The target was a nuclear transport factor 2 family protein from Hyphomicrobiales.

Target sequence: MNDVKILNAEELLLRSLELLPRDLDTWVALFAEDAVFELPYAGTFDAPTRRDGREAILGGMTWFMSLINDLKIGDVTVHTVAGRDAVVAEYAATGKMSANGRSFDQIYIVRVEARDGLIIHFTEYFDTLRFKNHLEG

Starting nanobody, numbered sequentially along the chain: QVQLVESGGGLVQAGGSLRLSCTASGRTFGNSVMAWFRQAPGKEREFLATVLWNDGYTYYMDSVKGRFTISRDKGKNTVYLQMDSLKPEDTAVYYCTAFVASSNQPLYWGQGTQVTVSS

Structure prediction before any mutation:
Amino acid sequence: MNDVKILNAEELLLRSLELLPRDLDTWVALFAEDAVFELPYAGTFDAPTRRDGREAILGGMTWFMSLINDLKIGDVTVHTVAGRDAVVAEYAATGKMSANGRSFDQIYIVRVEARDGLIIHFTEYFDTLRFKNHLEG
Amino acid sequence: QVQLVESGGGLVQAGGSLRLSCTASGRTFGNSVMAWFRQAPGKEREFLATVLWNDGYTYYMDSVKGRFTISRDKGKNTVYLQMDSLKPEDTAVYYCTAFVASSNQPLYWGQGTQVTVSS
């Protein structure tokens, strides 16, 4: 009989970073069915700043992953939020642009809130100028 | 596994229009992304526009926004690029691509179709 492990926000974040380069279907299953994914700065290049529910979240992340080969995430620092099942984390990513093989790099701050072993809110802050420059070449 | 066939390229005068088509092999791909890229002579390949297969969400690079429209027809497994107000600098080989979420693979690429815009 396999035990079902209830993951907290830190464990969910770390698992999400492990899964993202490898398995988007398993990655999105870490989210609650009605979870919210926010990208507050994405409007600076006319992309949606909010996606509601697993389907929309998966679609947006699938688009990101279509742009990048060999994604690697590192330099992870996690800060727990006292009294909440939530974390703030910092990490970096590297990879190669699918279009031309040029280097991709990015730095992130995220906030992840969990409930009952699932992510209910994921907020991602990233360097939008850096991202737009990578898209444009 | 996934095969992409582009059509609709050709010679057109500046200010004119063309519609490119790209048909994917076989089946509805569920969670996938279709996109168009181009490569002009002597330049690197550049991303132009994308459409998310399931919900139809689209994104355009600034260089083509307002002039080009990406769309898809799920019933025909086809993505389109409507190109209006064409300029000589739009001359390039245009490539259709697909990304399938369940794959840890690079994009699938079509063989490309030539678009030439004369002044």

All structures and binding outcomes here were predicted by computation, and none came from an assay.

## Step 1: Positions 101 and 107

As a variant of the starting parent sequence, the binder with Ala101→Val and Leu107→Tyr in CDR3 was predicted to be weaker. Ala101 had rested on the target's Thr62, whereas valine met Leu24. Tyr107 kept leucine's packing on the target's Ser66 and Ser98 and added hydrogen bonds to Asn69 and the Met65 and Ser66 backbone. However, framework Glu44 lost its hydrogen bond to the target's Asn100. New bonds did not guarantee a gain, and both substitutions were dropped.

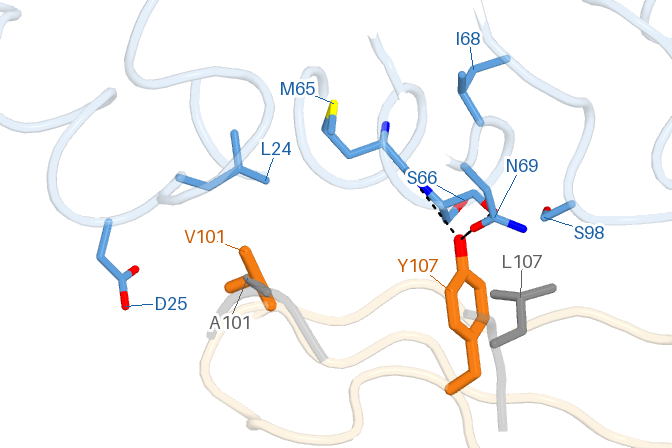
Leu107→Tyr and Ala101→Val near the target's Leu24, Met65, Ser66 and Asn69, with old side chains gray, new ones orange and target residues blue. Throughout, dashed lines are the polar contacts of just the one model drawn; the text follows the consensus of the predictions, so the two can differ.

## Step 2: Positions 59 and 99

With Tyr59→Lys in CDR2 and Phe99→Leu in CDR3, the binder was predicted to be far inferior. Tyr59 had packed against the target's Phe45 and Trp63 while hydrogen-bonding to the Phe45 backbone, and Phe99 had covered the target's helical Thr62, Met65 and Ser66. Without these rings the nanobody docked differently: Lys59 only grazed the target, and Leu99 lay against its Leu67 and Leu135. One or both rings probably anchored the original pose.

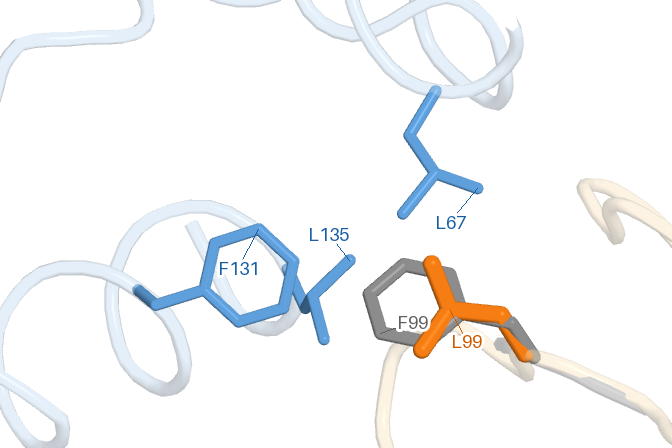
Phe99→Leu near the target's Leu67, Phe131 and Leu135, with the old binder laid onto the new pose.

## Step 3: Positions 31 and 99

Edited by Asn31→Arg in CDR1 and Phe99→Tyr, the binder was expected to bind about as strongly as before. Position 31 stayed against the target's Leu58 and traded a hydrogen bond to Thr62 for a salt bridge with Asp25. Tyr99 covered the same helical patch as phenylalanine, suggesting room for a hydroxyl. The parent sequence was retained.

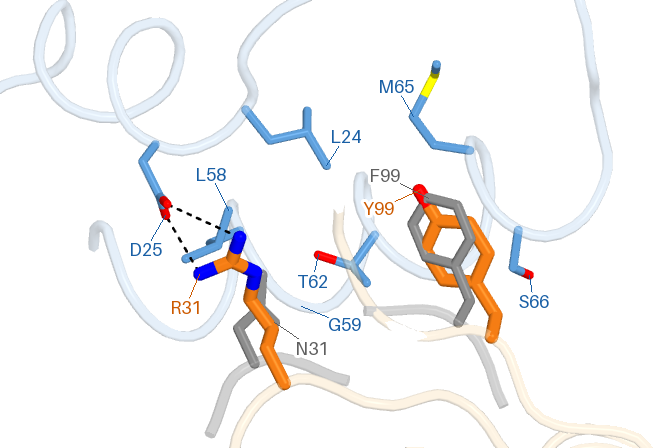
Phe99→Tyr and Asn31→Arg beside the target's Asp25, Leu58, Thr62, Met65 and Ser66.

## Step 4: Positions 57 and 101

Carrying Tyr57→His in CDR2 and Ala101→Gly, the binder bound far worse than the parent sequence in the prediction. Histidine still lay on the target's Pro48, though with a smaller, more polar ring. Glycine, lacking alanine's methyl group, lost the contact with the target's Thr62. Either loss of nonpolar surface could have mattered.

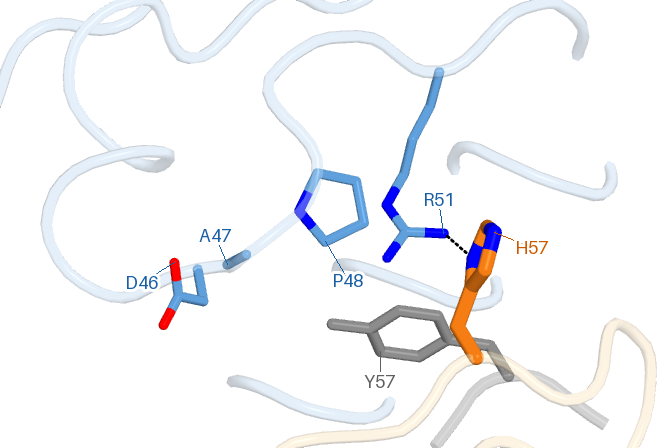
Tyr57→His beside the target's Ala47, Pro48 and Arg51.

## Step 5: Positions 52 and 99

Computationally, the binder carrying Leu52→Thr in CDR2 and Phe99→His bound very unfavorably compared with the parent sequence. Leu52 had packed against the target's Gly59 and Trp63, but the shorter threonine hardly reached Gly59. His99 kept the target's Met65 and Ser66 and lost Thr62. A helix glycine leaves a hollow that a nonpolar side chain can fill, and poorer filling may have contributed.

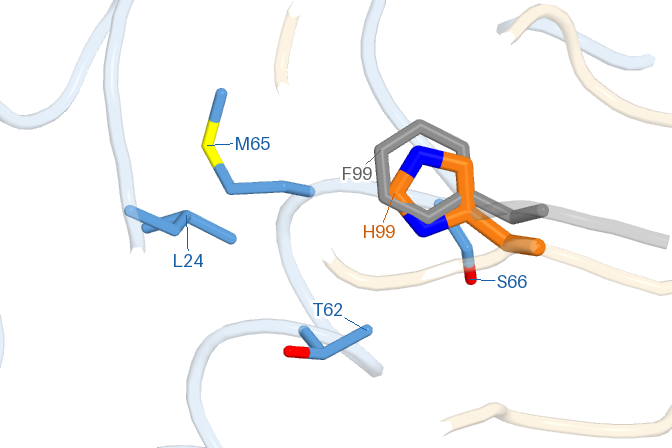
Phe99→His against the target's Thr62, Met65 and Ser66.

## Step 6: Positions 99 and 102

The variant with Phe99→Arg and Ser102→Gly, both in CDR3, was predicted to be a much weaker binder. No reliable placement emerged, so its contacts could not be read. Ser102 had only brushed the target's Asp25, making the exchange of the well-packed Phe99 ring for a flexible, charged chain the likelier cause.

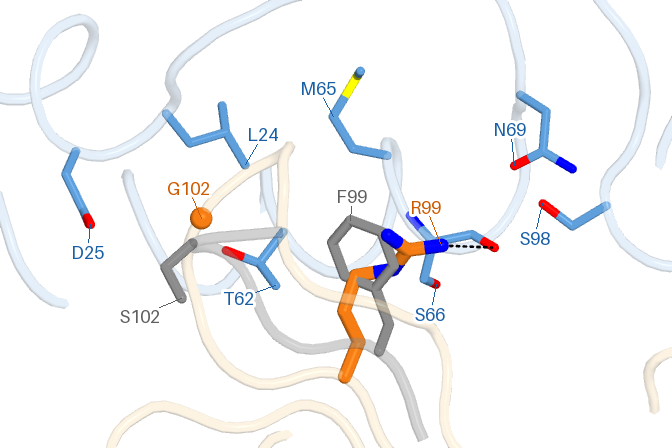
Phe99→Arg and Ser102→Gly, with the target's Asp25, Thr62, Met65 and Ser66.

## Step 7: Positions 33 and 103

With Val33→Ala in CDR1 and Ser103→Arg in CDR3, the binder was predicted to be superior. Alanine kept valine's contact with the target's Thr62 but gave up Trp63. Arg103 formed a salt bridge with the target's Asp23, where serine had made no lasting contact. Nearby, the binder's Asn104 and Gln105 gained hydrogen bonds to the backbone of the target's Arg22 and Pro21, respectively, and Phe99 reached Leu24. CDR3 seemed to settle more closely, though neither substitution could be credited alone. Both entered the parent sequence.

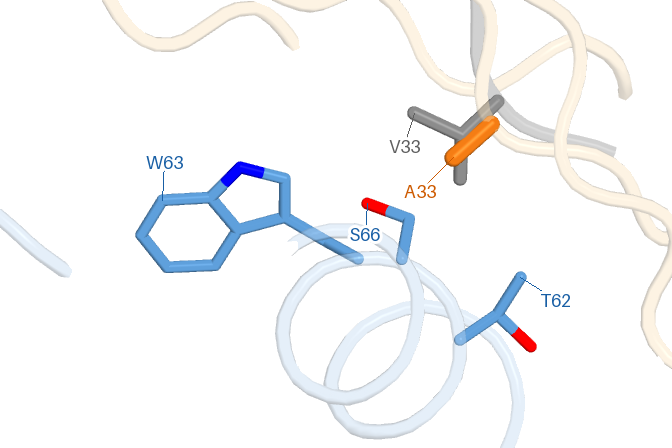
Val33→Ala beside the target's Thr62, Trp63 and Ser66.

## Step 8: Positions 32 and 59

Edited by Ser32→Tyr in CDR1 and Tyr59→Gly, the binder was expected to bind far less strongly. Its position on the target became uncertain. Glycine removed the side chain that had engaged the target's Phe45 and Trp63, while a bulky tyrosine may have been crowded where Ser32 had skimmed the target's Thr62.

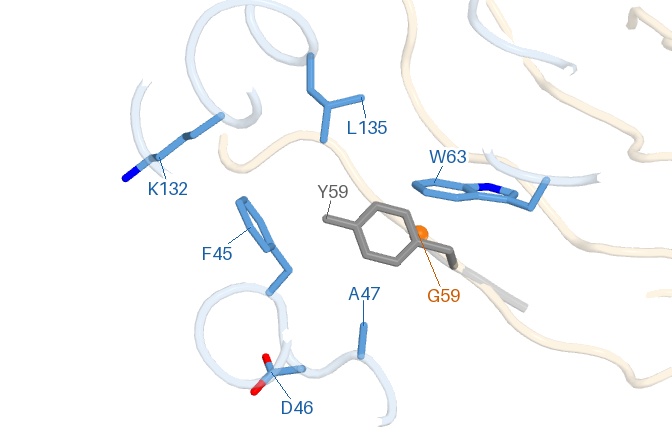
Tyr59→Gly, with the target's Phe45, Asp46 and Trp63.

## Step 9: Positions 52 and 103

Carrying Leu52→His and Arg103→Tyr, the binder was predicted to bind far worse than the parent sequence. His52 kept leucine's partners on the target, added Gly60 and hydrogen-bonded to the Gly59 backbone. But Tyr103 could not sustain the salt bridge to the target's Asp23, and the binder's Tyr59 lost its backbone bond to the target's Phe45. Burying a polar ring at 52 may also have cost more than its hydrogen bond repaid.

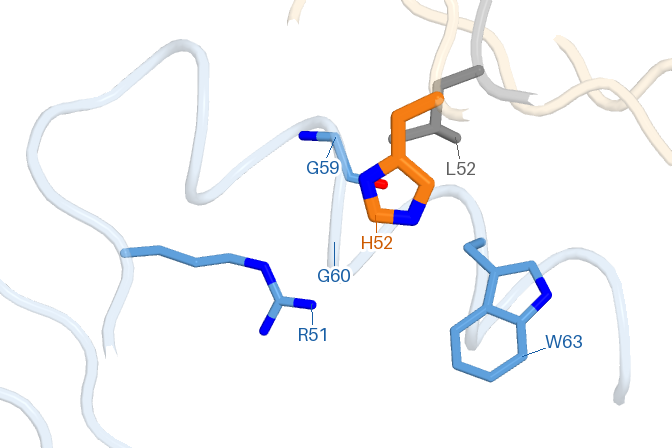
Leu52→His beside the target's Gly59, Gly60 and Trp63.

## Step 10: Positions 33 and 101

Computationally, the binder carrying Ala33→Val and Ala101→Ser bound unfavorably compared with the parent sequence. Valine regained the target's Trp63, and serine added a hydrogen bond to Asp25 while keeping alanine's packing on Leu24 and Thr62. Meanwhile the binder's Tyr59 and Gln105 lost hydrogen bonds to the target's backbone, and Phe99 left its Leu24. Slightly larger side chains may have disturbed the wider fit.

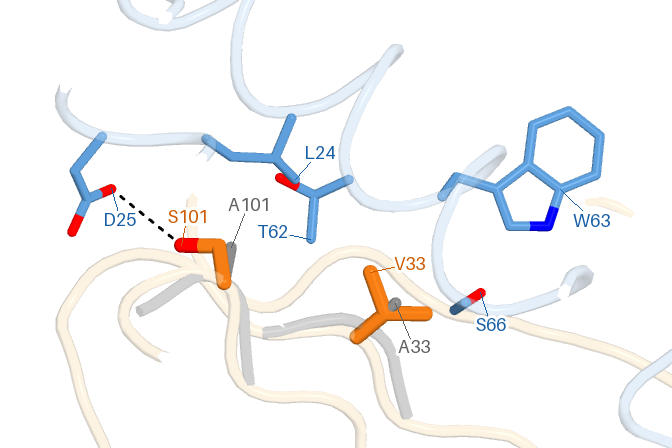
Ala33→Val and Ala101→Ser near the target's Leu24, Asp25, Thr62 and Trp63.

## Step 11: Positions 52 and 102

As a variant of the parent sequence, the binder with Leu52→Phe and Ser102→Thr was predicted to be much weaker. It found no convincing docking arrangement. Phenylalanine may have been too bulky for leucine's place by the target's Gly59 and Trp63, or branched threonine may have strained CDR3 where serine had grazed the target's Arg22 and Asp25.

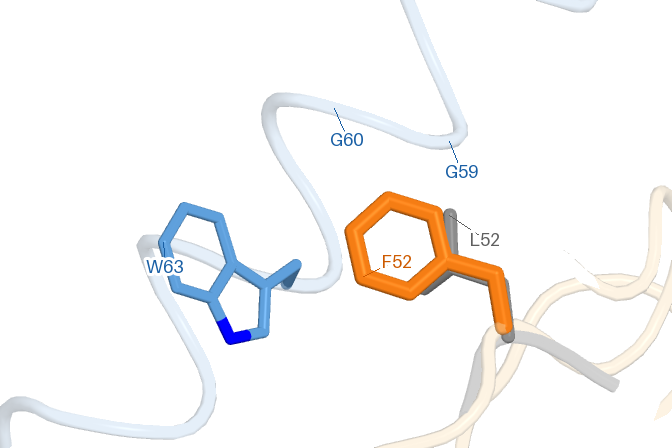
Leu52→Phe near the target's Gly59, Gly60 and Trp63, with the variant laid onto the earlier design's pose.

## Step 12: Positions 57 and 99

With Tyr57→Gly and Phe99→Trp installed, the binder was predicted to be far inferior. Trp99 touched the same target residues as phenylalanine, but Gly57 left the target's Pro48 uncovered. The binder's Tyr59 also switched its hydrogen bond from the target's Phe45 backbone to Arg51. The missing ring at 57 was a plausible cause, although tryptophan's bulk could not be excluded.

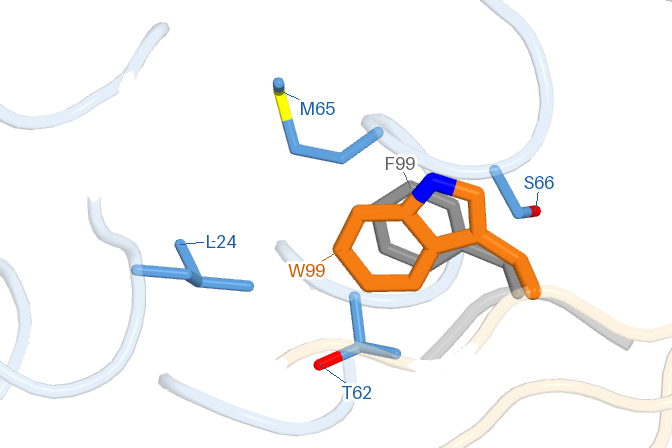
Phe99→Trp against the target's Leu24, Thr62, Met65 and Ser66.

## Step 13: Positions 57 and 102

Edited by Tyr57→Phe and Ser102→Gly, the binder was expected to bind more strongly. Phe57 kept the target's Pro48 and also reached Trp63, suggesting that the site valued the ring more than the hydroxyl. Gly102 made only glancing contacts, but the binder's Gln105 gained packing on the target's Asp23 and a hydrogen bond to the Leu20 backbone, perhaps helped by glycine's flexibility. Both substitutions were carried forward. Glycine's presence here also pointed further toward Arg99 as the problem in step 6.

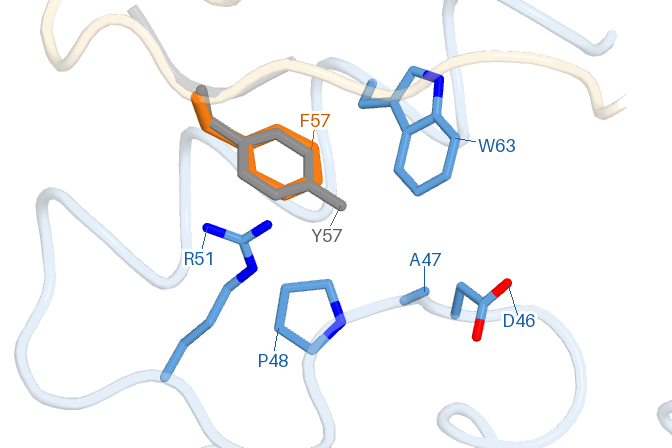
Tyr57→Phe beside the target's Pro48 and Trp63.

## Step 14: Positions 103 and 105

Carrying Arg103→Pro and Gln105→Asn in CDR3, the binder was predicted to bind like the parent sequence. Arg103 by now only brushed the target's Arg22 and Asp23, so there was no salt bridge to lose, and proline packed on Asp23. The shorter Asn105 preserved glutamine's hydrogen bonds to the backbone of the target's Leu20, Pro21 and Leu24. The pair was not adopted.

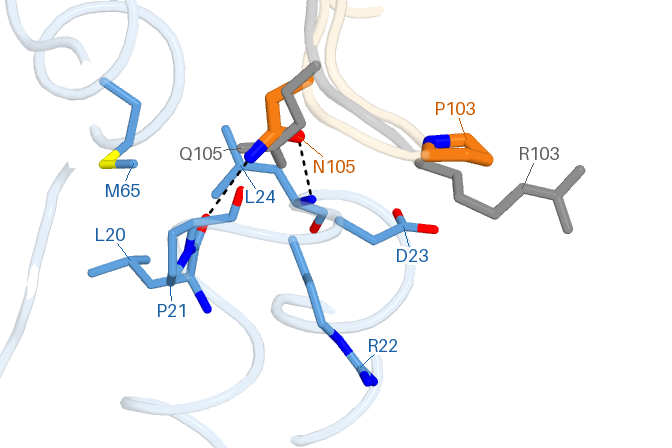
Gln105→Asn and Arg103→Pro along the target's Leu20 to Leu24.

## Step 15: Positions 57 and 105

Computationally, the binder carrying Phe57→Trp and Gln105→Asn bound favorably compared with the parent sequence. Trp57 offered a broader ring to the same target residues, Pro48 and Trp63, and the binder's Thr50 gained a hydrogen bond to that Trp63. Asn105 again kept the amide's bonds to the target's backbone. Since asparagine had brought no net gain alongside Pro103, tryptophan was the likelier contributor, though it was not tested alone. Both joined the parent sequence.

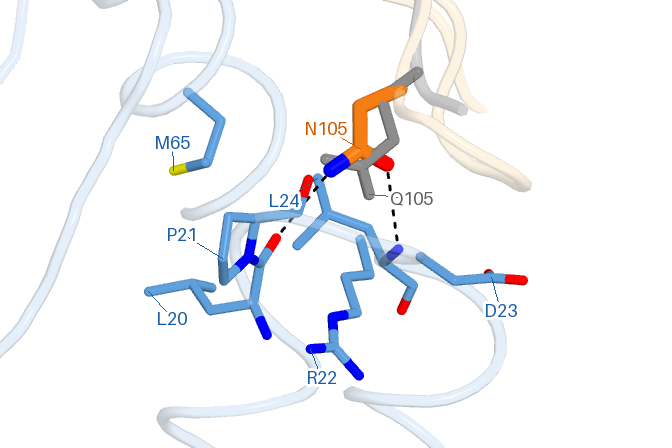
Gln105→Asn beside the target's Leu20, Pro21 and Leu24.

## Step 16: Positions 59 and 102

The variant with Tyr59→Met and Gly102→Arg was predicted to be a much weaker binder. Methionine still touched the target's Trp63 but lost both the packing and the hydrogen bond at Phe45, so a nonpolar chain seemed a poor stand-in for tyrosine. Arg102, like glycine, only skimmed the target's Arg22 to Asp25, forming no salt bridge despite the nearby aspartates.

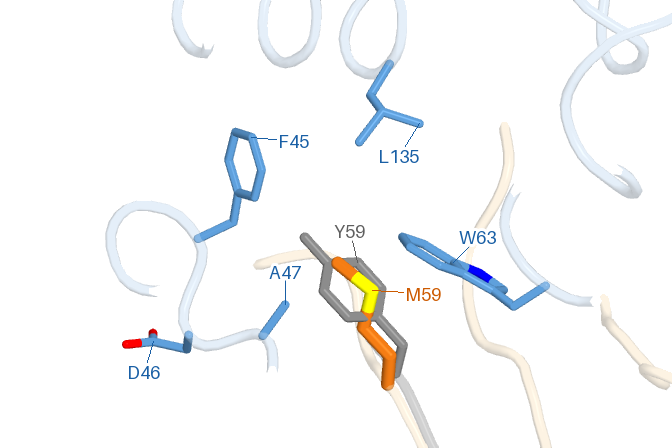
Tyr59→Met near the target's Phe45 and Trp63.

## Step 17: Positions 52 and 102

With Leu52→Met and Gly102→Thr installed, the binder was predicted to be far inferior. Methionine kept the target's Gly59 and Trp63 and added Thr62, while Thr102 stayed as peripheral as glycine. The contacts did not explain the drop. Methionine's floppiness or reduced backbone freedom at 102 were possible causes.

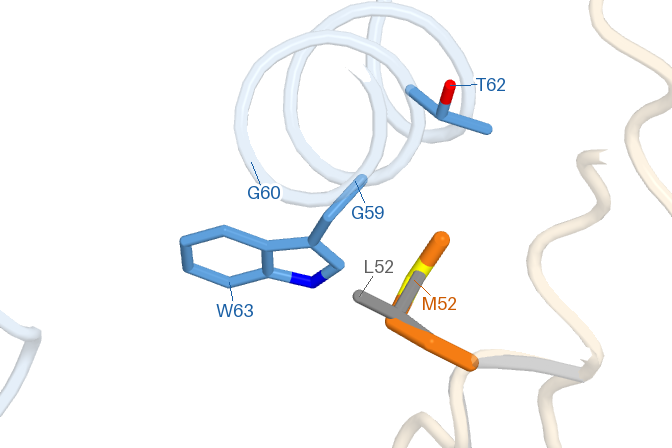
Leu52→Met beside the target's Gly59, Thr62 and Trp63.

## Step 18: Positions 52 and 103

Edited by Leu52→Asn and Arg103→Lys, the binder was expected to bind less strongly. Asparagine hydrogen-bonded to the target's Gly59 backbone but no longer packed on Trp63, which also lost its bond to the binder's Thr50. Lysine kept arginine's charge and marginal contacts, so the change at 52 was the likelier cause. The parent sequence stood.

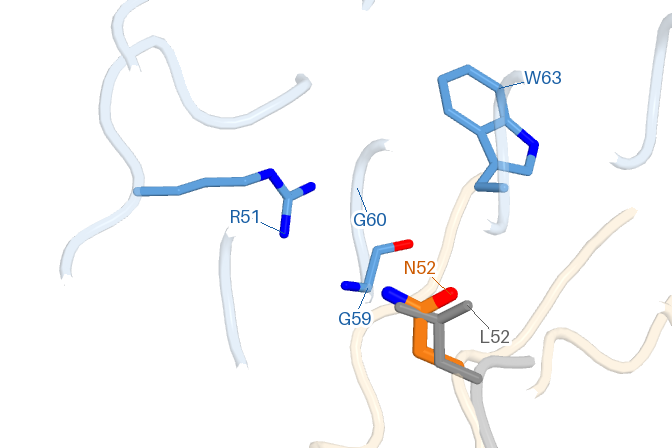
Leu52→Asn near the target's Gly59 and Trp63.

## What the predictions favored

The best design came from step 15 and was predicted, with a confidently modelled interface, to bind far better than the start. It carried Val33→Ala, Tyr57→Trp, Ser102→Gly, Ser103→Arg and Gln105→Asn.

Final sequence: QVQLVESGGGLVQAGGSLRLSCTASGRTFGNSAMAWFRQAPGKEREFLATVLWNDGWTYYMDSVKGRFTISRDKGKNTVYLQMDSLKPEDTAVYYCTAFVAGRNNPLYWGQGTQVTVSS

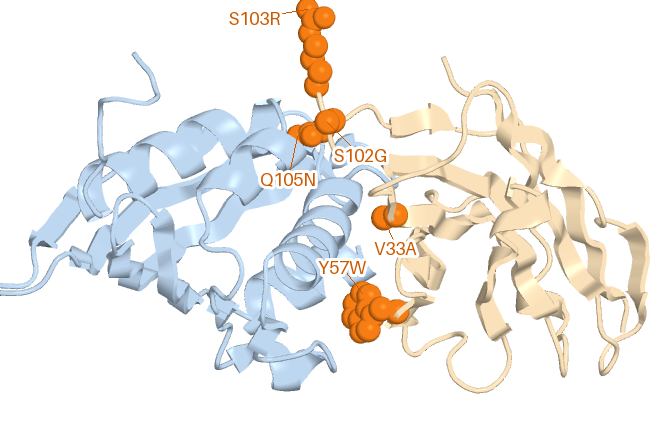
The whole final complex, with the target pale blue, the binder pale orange and side chains that differ from the start as orange spheres.

Because substitutions came in pairs, the preferences at single positions remained inferences. The predictions favored surrounding the target's Trp63 with CDR2: leucine at 52 over the target's Gly59, a large hydrophobic ring at 57 on its Pro48, and tyrosine at 59 to pack on its Phe45 and bond to that residue's backbone. Every variant that replaced Leu52 or Tyr59 was predicted to bind worse.

Along the target's helix, they favored phenylalanine at 99, with tyrosine apparently tolerated, and small alanines at 33 and 101. Against the target's Leu20 to Leu24, they favored glycine at 102 and an amide at 105 to hydrogen-bond to the backbone. Arginine at 103 did not appear essential. Untested framework residues completed the interface, including Glu44 and Lys65 in salt bridges with the target's Arg102 and Asp46, respectively.

The changes to avoid, by these predictions, were removing the rings at 57, 59 or 99, putting histidine at 57 or 99, enlarging 102, and giving up close nonpolar packing for an extra hydrogen bond.